# Fitting a minibinder to immunity protein 26

We begin with a 74-residue minibinder whose opening loop and three helices lie against immunity protein 26 of a polymorphic toxin system from Betaproteobacteria.

Target: MKIPPTNLVVLKKTRRQPEPGDIFAFQLEQMPDRYFFGRVVATDTKIGNVRDFEAVLIYLYHASSPSKTDIPSLAPTDLLVPPIGANRLPWTRGFFEVVRSGPNTAADLLPQHCFRDVRGWFFDEYGNRLPEAVEPVGVCGVAGIGAIDDNISKALGLPLKEDASSD

Starting binder: QRINGYGPAELLKKPEITEKDLKNTKYLVVEQIGDVKPTEKDSKAFKKEKKELKQLKKLFKKLLKKYKKQKKKQ

Predicted starting complex, target first:
């Protein structure tokens, strides 16, 4: 099995599926003294418009902590990157480790999610069209481990990893 | 560059498909193949992942076909 090269480090592999309200930790090899955090917003989204593919809507936060059990304030106004429609592999492969469970509250969430498609049109996470952009604007696409790693790395000013193989 | 770009369903809507579009889609498919393990075939998660993989593979094949057709016109 081939895993793309990543700045993200493996924390804890699991077959537990992400659930709405989960807070997960992640870590970059270049910053071994701290953890960053994310939130699972929804697990039944249509982001990316792939039939029979339910993207996991996540927030990735700018806030960090020296301990993955010492979760800082996580405000939806302080996202490291726009919201992402992810596959589930980051949890399965151990890059995202759930450190707290429980439901999201209204204060945890952006009032409106917005994703730009290839034509420049805007949609919410369920495919309903929006008349105009609502910041922050995400990309209408499903992100895998490599894409997530690149987005995090770029936002943190880290060099991007090259792909491991074309196999 | 694997930065969060448009997925294969969106890429098919483009007038021109690039080698980068193919590469990014291939990465997504390859990741999912590695996670669909026969030893877990009875789990709900495995069945969901296999169904998703089938759709990603279909889209990649369409994208590749469109790219090859586009190249022949050059």
């Amino acid at each position: 099995m081939k895993i793309p090269p990543t700045n993200l480090v493996v924390l804890k592999k699991t077959r537990r599926q992400p659930e709405p309200g989960d807070i997960f930790a992640f870590q970059l090899e270049q910053m071994p003294d701290r953890y960053f955090f994310g939130r699972v917003v929804a697990t039944d989204t249509k982001i990316g418009n792939v039939r029979d593919f339910e993207a996991v809507l996540i927030y990735l936060y700018h806030a960090s902590s020296p301990s993955k059990t010492d979760i800082p304030s996580l405000a939806p106004t302080d996202l490291l990157v726009p919201p992402i429609g992810a596959n589930r592999l980051p949890w399965t492969r151990g890059f995202f480790e759930v450190v707290r469970s429980g439901p999201n509250t209204a204060a945890d969430l952006l009032p409106q999610h917005c994703f730009r498609d290839v034509r420049g049109w805007f949609f919410d996470e369920y495919g309903n069209r929006l008349p105009e952009a609502v910041e922050p604007v995400g990309v209408c696409g499903v992100a895998g481990i490599g894409a997530i790693d690149d987005n995090i790395s770029k936002a943190l000013g880290l060099p991007l990893k090259e792909d491991a193989s074309s196999d | 560059q694997r930065i969060n770009g448009y997925g294969p369903a969106e890429l098919l809507k483009k007038p021109e498909i690039t080698e980068k579009d193919l590469k990014n889609t291939k990465y997504l498919v390859v990741e999912q193949i590695g996670d669909v393990k026969p030893t877990e075939k009875d789990s709900k998660a495995f069945k969901k992942e296999k169904k998703e993989l089938k759709q990603l593979k279909k889209l990649f094949k369409k994208l590749l076909k469109k790219y090859k057709k586009q190249k022949k016109k050059q």

The binder's opening loop reaches target D149 and D150, and helix 1 sits by target V118. Helix 2 crosses target G144 and I145, while helix 3 follows target V50 through E54. Every structure and outcome we discuss comes from a prediction model, with no laboratory measurement behind it. Each mutant is built on the best design so far, the template, and compared with it.

## The opening loop and helix 2

Take G5Q/V30F/G34E/D35I. Binder G5 only grazes the target, V30 has no steady partner, and G34 and D35 brush target M1 and R93.

The predicted effect is large and positive, and this mutant becomes the template. Q5 meets target A147, F30 covers target M1, K2 and I3, E34 forms a salt bridge with target R93, and I35 rests against target N87, R88 and L89. Filling underused positions probably helps, though we cannot credit any one mutation.

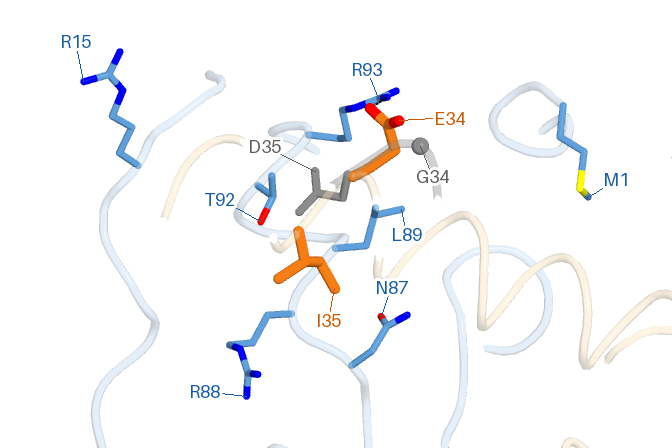
D35I and G34E near target N87, R88, L89 and R93, with old side chains gray, new ones orange and target residues blue. Each close-up shows one of several predicted models, with close polar atoms joined by dashes; the description keeps to bonds found in a majority of the models.

In I3Y/K13N/E40K, the old I3 touches target D150 and K154, K13 leans on target V118, and E40 has no regular partner.

Here the predicted effect is negative. Y3 finds target P4, G146 and A147 and hydrogen-bonds to target D163, but N13 loses contact and binder E10 gives up its bond to the target V118 backbone. Loosening helix 1 may outweigh what the tyrosine adds.

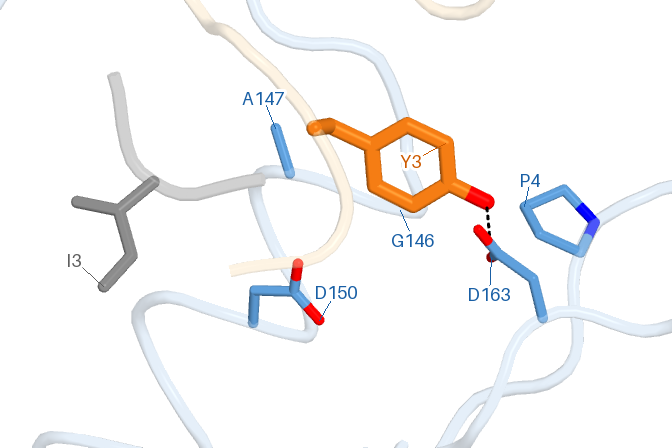
I3Y beside target P4, G146, A147, D150 and D163.

Now consider R2Q/I3L/G7M/Y27W. R2 forms salt bridges with target D149, D150 and D163, and I3 also touches D150. G7 skims target V142, and Y27 lies on target M1 and P4.

The predicted effect is neutral, so the template stays. Q2 and L3 largely disengage, while M7, N4 and Q5 gain hydrogen bonds to the target backbone and W27 keeps the tyrosine's partners. The rearranged loop may compensate for the missing arginine.

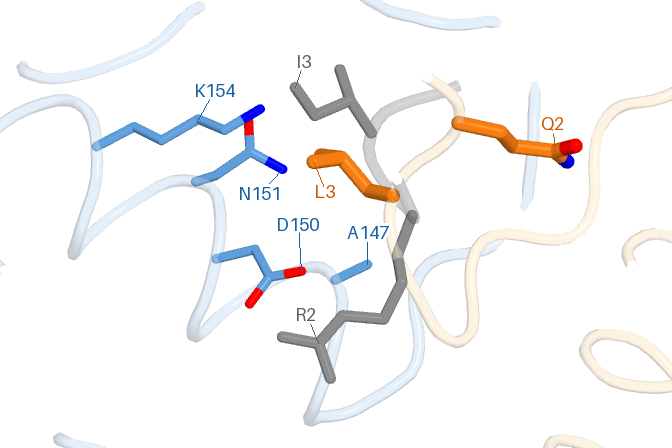
R2Q and I3L near target A147, D150, N151 and K154.

R2Q/K20R/I35V replaces the same arginine, along with K20, at the fringe of target D163, and I35, which sits on target N87 through L89.

We get a strongly negative predicted effect. R20 pairs with target D150, but Q2 makes little contact and V35 moves toward target T92 and R93. Losing the arginine's salt bridges while shortening a hydrophobic side chain plausibly costs more than R20 returns.

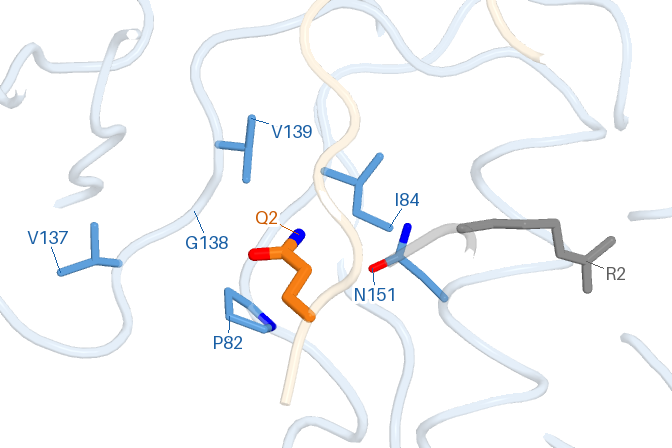
R2Q with target V139 and N151 among the residues shown.

## The helices and their neighboring loops

With K14E/Y27W/E31R/E34D, we change K14 at target V118, Y27 at target M1 and P4, and E34 at target R93. The old E31 hydrogen-bonds to target N87 and the I145 backbone.

The predicted effect is sharply negative, and the binder cannot be placed reliably. Since Y27W was tolerated earlier, suspicion falls on the others, especially E31R, which puts a bulky positive group where a hydrogen-bond acceptor sat.

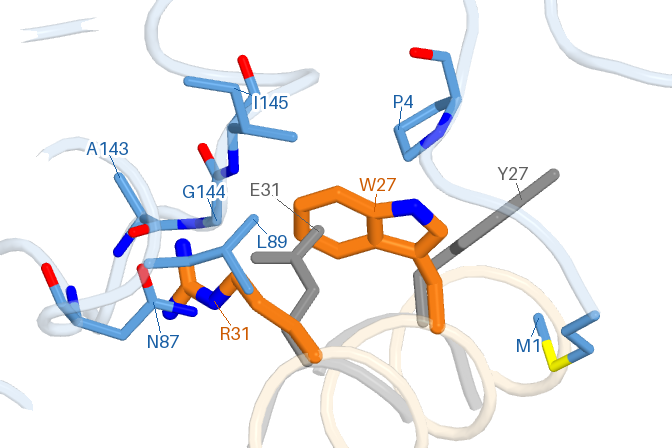
E31R and Y27W, overlaid on the template's pose, near target M1, P4, N87 and I145.

In E10I/K23D/L28T/Q55N, the original E10 hydrogen-bonds to target N49 and the V118 backbone. K23 grazes target D163, L28 touches target V142, and Q55 touches target R51.

This has a large negative predicted effect, with no trustworthy placement. Isoleucine cannot make glutamate's side-chain hydrogen bonds, which is one possible cause.

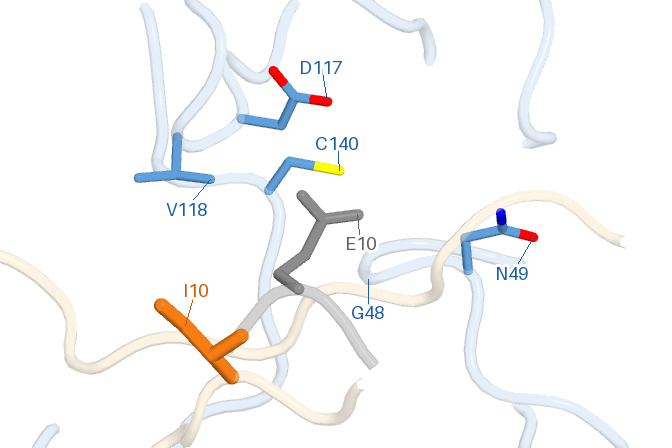
E10I beside target N49, D117, V118 and C140.

What about Y27I/P38Q/K41E? Y27 covers target M1 and P4, P38 brushes target R15 and T92, and K41 has no steady contact.

The predicted effect is heavily negative. I27 scarcely reaches target P4, the binder shifts, and R2 loses its salt bridge to target D149. As tryptophan can be accommodated here, position 27 may need a broad aromatic face.

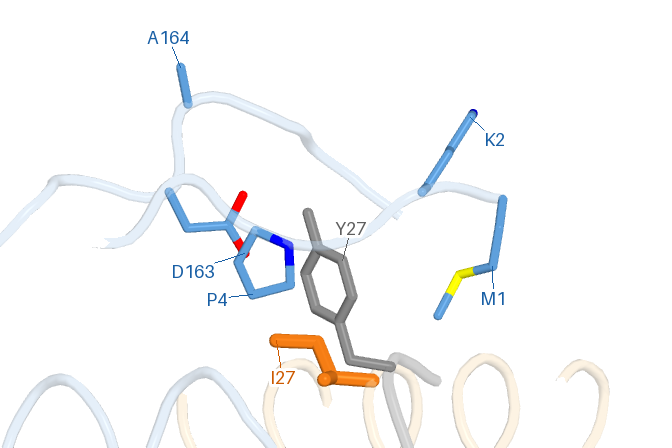
Y27I near target M1, K2 and P4.

R2P/Y6D/G7A/E34Y alters the salt-bridging R2 and E34, the lightly engaged G7, and Y6, which rests on target D117, V118 and V139.

A large negative predicted effect follows, and the binding arrangement is uncertain. Proline and alanine may restrict the loop, and D6 could repel target D117, but we have no reliable contacts to check.

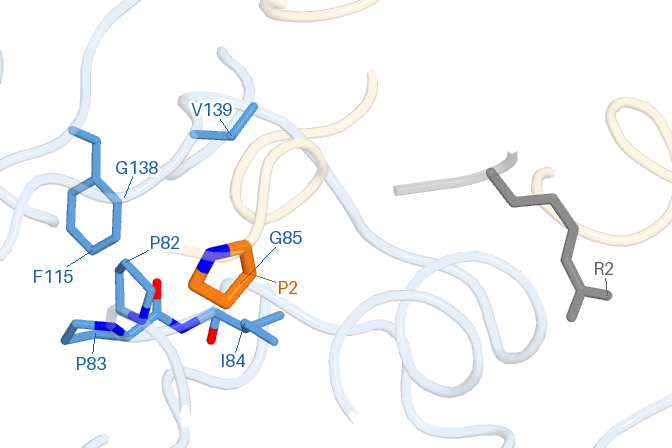
R2P, overlaid on the template's pose, with target I84, F115 and V139.

## Around the target's N terminus and V118

For R2Y/A9I/E10R/F30R, recall that R2 holds the target's aspartates and E10 bonds to target N49 and V118. A9 touches target V50, and F30 spans target M1 through I3.

The predicted effect comes out negative. The binder moves, Y2 bonds to target N151, I9 and R10 make little or no contact, and R30 keeps only target M1. Weakening several patches together is the likely reason.

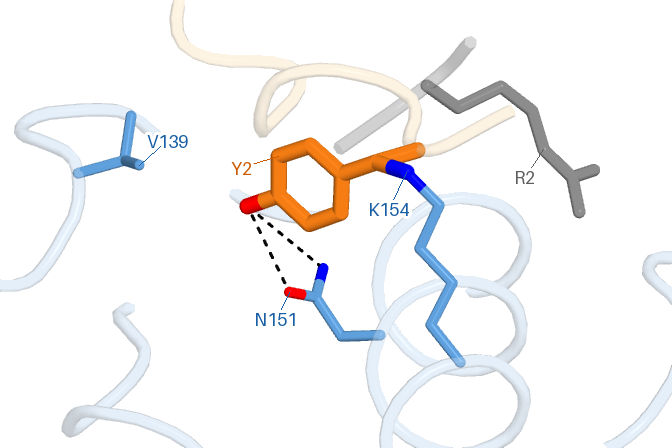
R2Y near target V139, N151 and K154.

In K26E/F30K/K48L/L59V, both K26 and F30 start on target M1. K48 forms a salt bridge with target E54, and L59 touches target V50.

Together they give a strongly negative predicted effect. E26 and K30 leave the target, while L48 and V59 only graze it. New contacts elsewhere apparently cannot replace the lost nonpolar surface and charge pair.

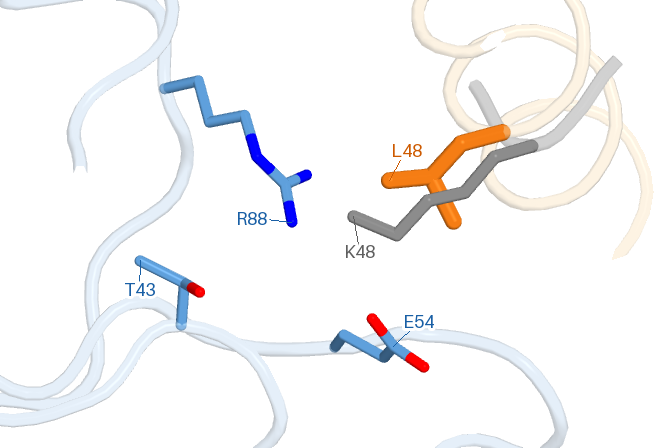
K48L beside target T43, E54 and R88.

I3H/Y6K/K41A changes I3 at target D150 and K154, Y6 at target D117, V118 and V139, and the unengaged K41.

The predicted effect is negative by a wide margin. H3 makes only glancing contact, K6 finds no stable partner, and the binder shifts. Despite the acidic D117, this target patch seems to prefer a ring to a positive charge.

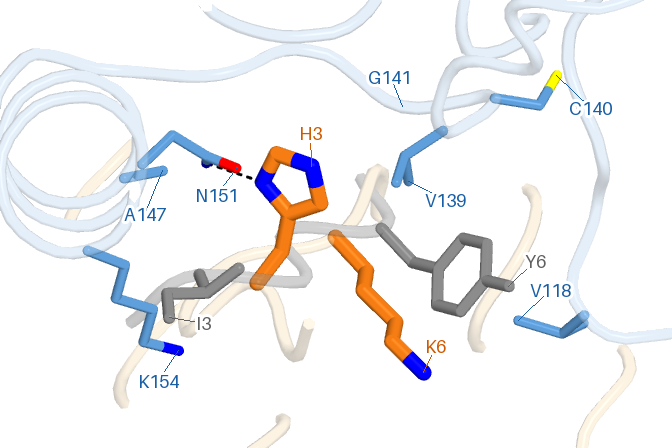
I3H and Y6K near target V118, V139, A147 and N151.

Q5G/K20Q/P38D restores the starting glycine where Q5 touches target A147. K20 and P38 sit at the margins, near target D163 and T92 respectively.

There is essentially no predicted change, and we keep the template. G5 makes a backbone hydrogen bond with target V142, Q20 bonds to target D163, and D38 engages target T92 and R93. Either Q5 matters little or these contacts offset its loss.

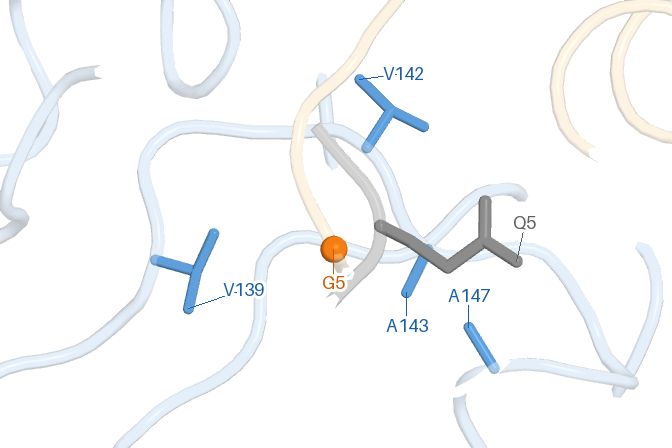
Q5G beside target V139, V142, A143 and A147.

Turn to Y6I/A9T/F30L/K48Y. Beforehand, Y6 lies on the target's V118 patch, A9 on its V50, F30 on its N terminus and K48 against its E54.

The predicted effect is large and negative. I6 retains only target V118, L30 retains only target M1, and T9 disengages. Y48 keeps a hydrogen bond to target E54 without the charge pairing. Aliphatic side chains probably cover less surface than the rings they replace.

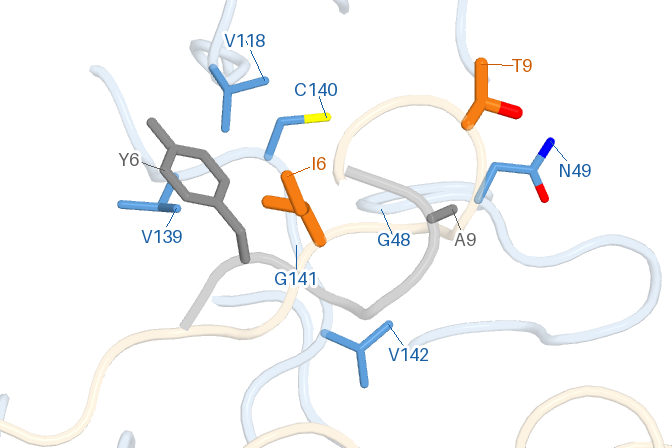
Y6I and A9T near target N49, V118 and V139.

Y6W/A9Q/K13Q/F30W revisits the contacts of Y6, A9 and F30, and includes K13, which touches target V118.

This mutant's predicted effect is negative. W30 preserves the phenylalanine's partners, and Q9 and Q13 touch target N49 and R119. W6, however, leaves the tyrosine's patch, suggesting that shape matters at position 6 as well as aromatic character.

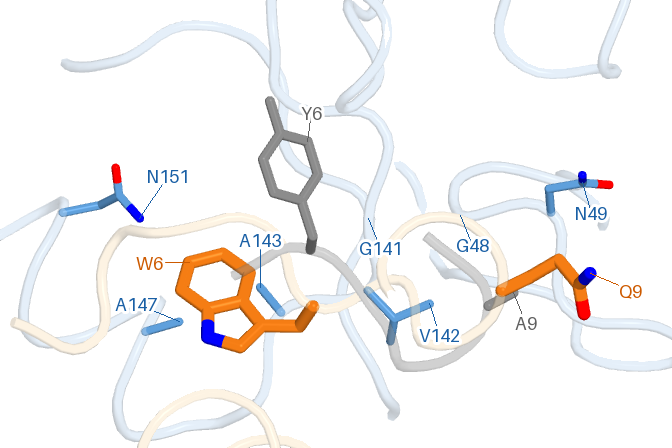
Y6W and A9Q near target N49, G141 and V142.

## The opening loop and helix 3

In I3Y/T39A/E49F, I3 starts against target D150 and K154, T39 has no steady partner, and E49 forms a salt bridge with target R88.

The predicted effect is positive, and we adopt this template. Y3 settles on target P4, G146 and A147 and bonds to target D163, while F49 lies against target Q17 and R88. Both rings plausibly add useful surface. I3Y also appeared in a mutant that fared worse, so its companions evidently matter, and here binder K13 is preserved.

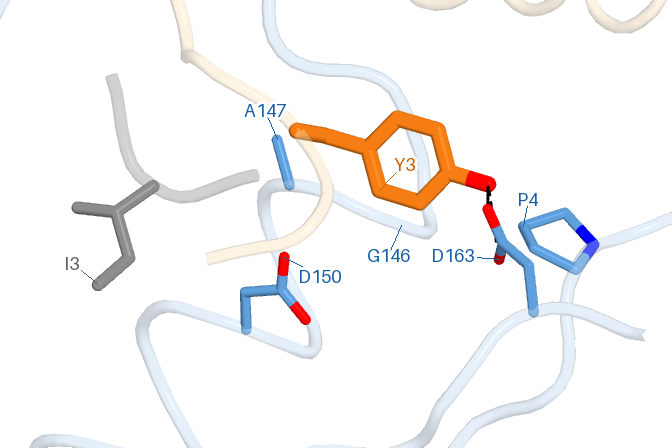
I3Y among target P4, G146, A147, D150 and D163.

## The whole interface

The best design combines G5Q/V30F/G34E/D35I with I3Y/T39A/E49F. Its predicted effect relative to the start is strongly positive, and its interface is modelled with confidence.

Final binder: QRYNQYGPAELLKKPEITEKDLKNTKYLVFEQIEIVKPAEKDSKAFKKFKKELKQLKKLFKKLLKKYKKQKKKQ

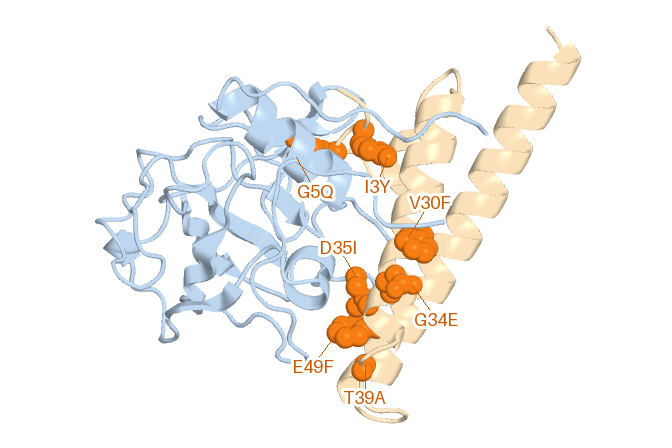
The final complex, with the target pale blue, the binder pale orange and side chains that differ from the start as orange spheres.

So what does this target want? Because the mutations come in groups, our answers are inferences. On binder helix 2, the predictions favor aromatic residues at 27 and 30 over the target's N terminus, glutamate at 31 for hydrogen bonding, glutamate at 34 for target R93, and isoleucine at 35. Around target V118, they favor binder Y6, E10 and K13, with a small alanine at 9.

In the opening loop, binder R2 suits the target's aspartates, although a rearranged loop can do without it, and Y3 fits alongside. On helix 3, binder K48 pairs with target E54, and F49 covers target R88.

The predictions disfavor mutants that remove the rings at binder positions 6, 27 or 30, enlarge the ring at 6, or replace the hydrogen-bonding glutamates at 10 and 31.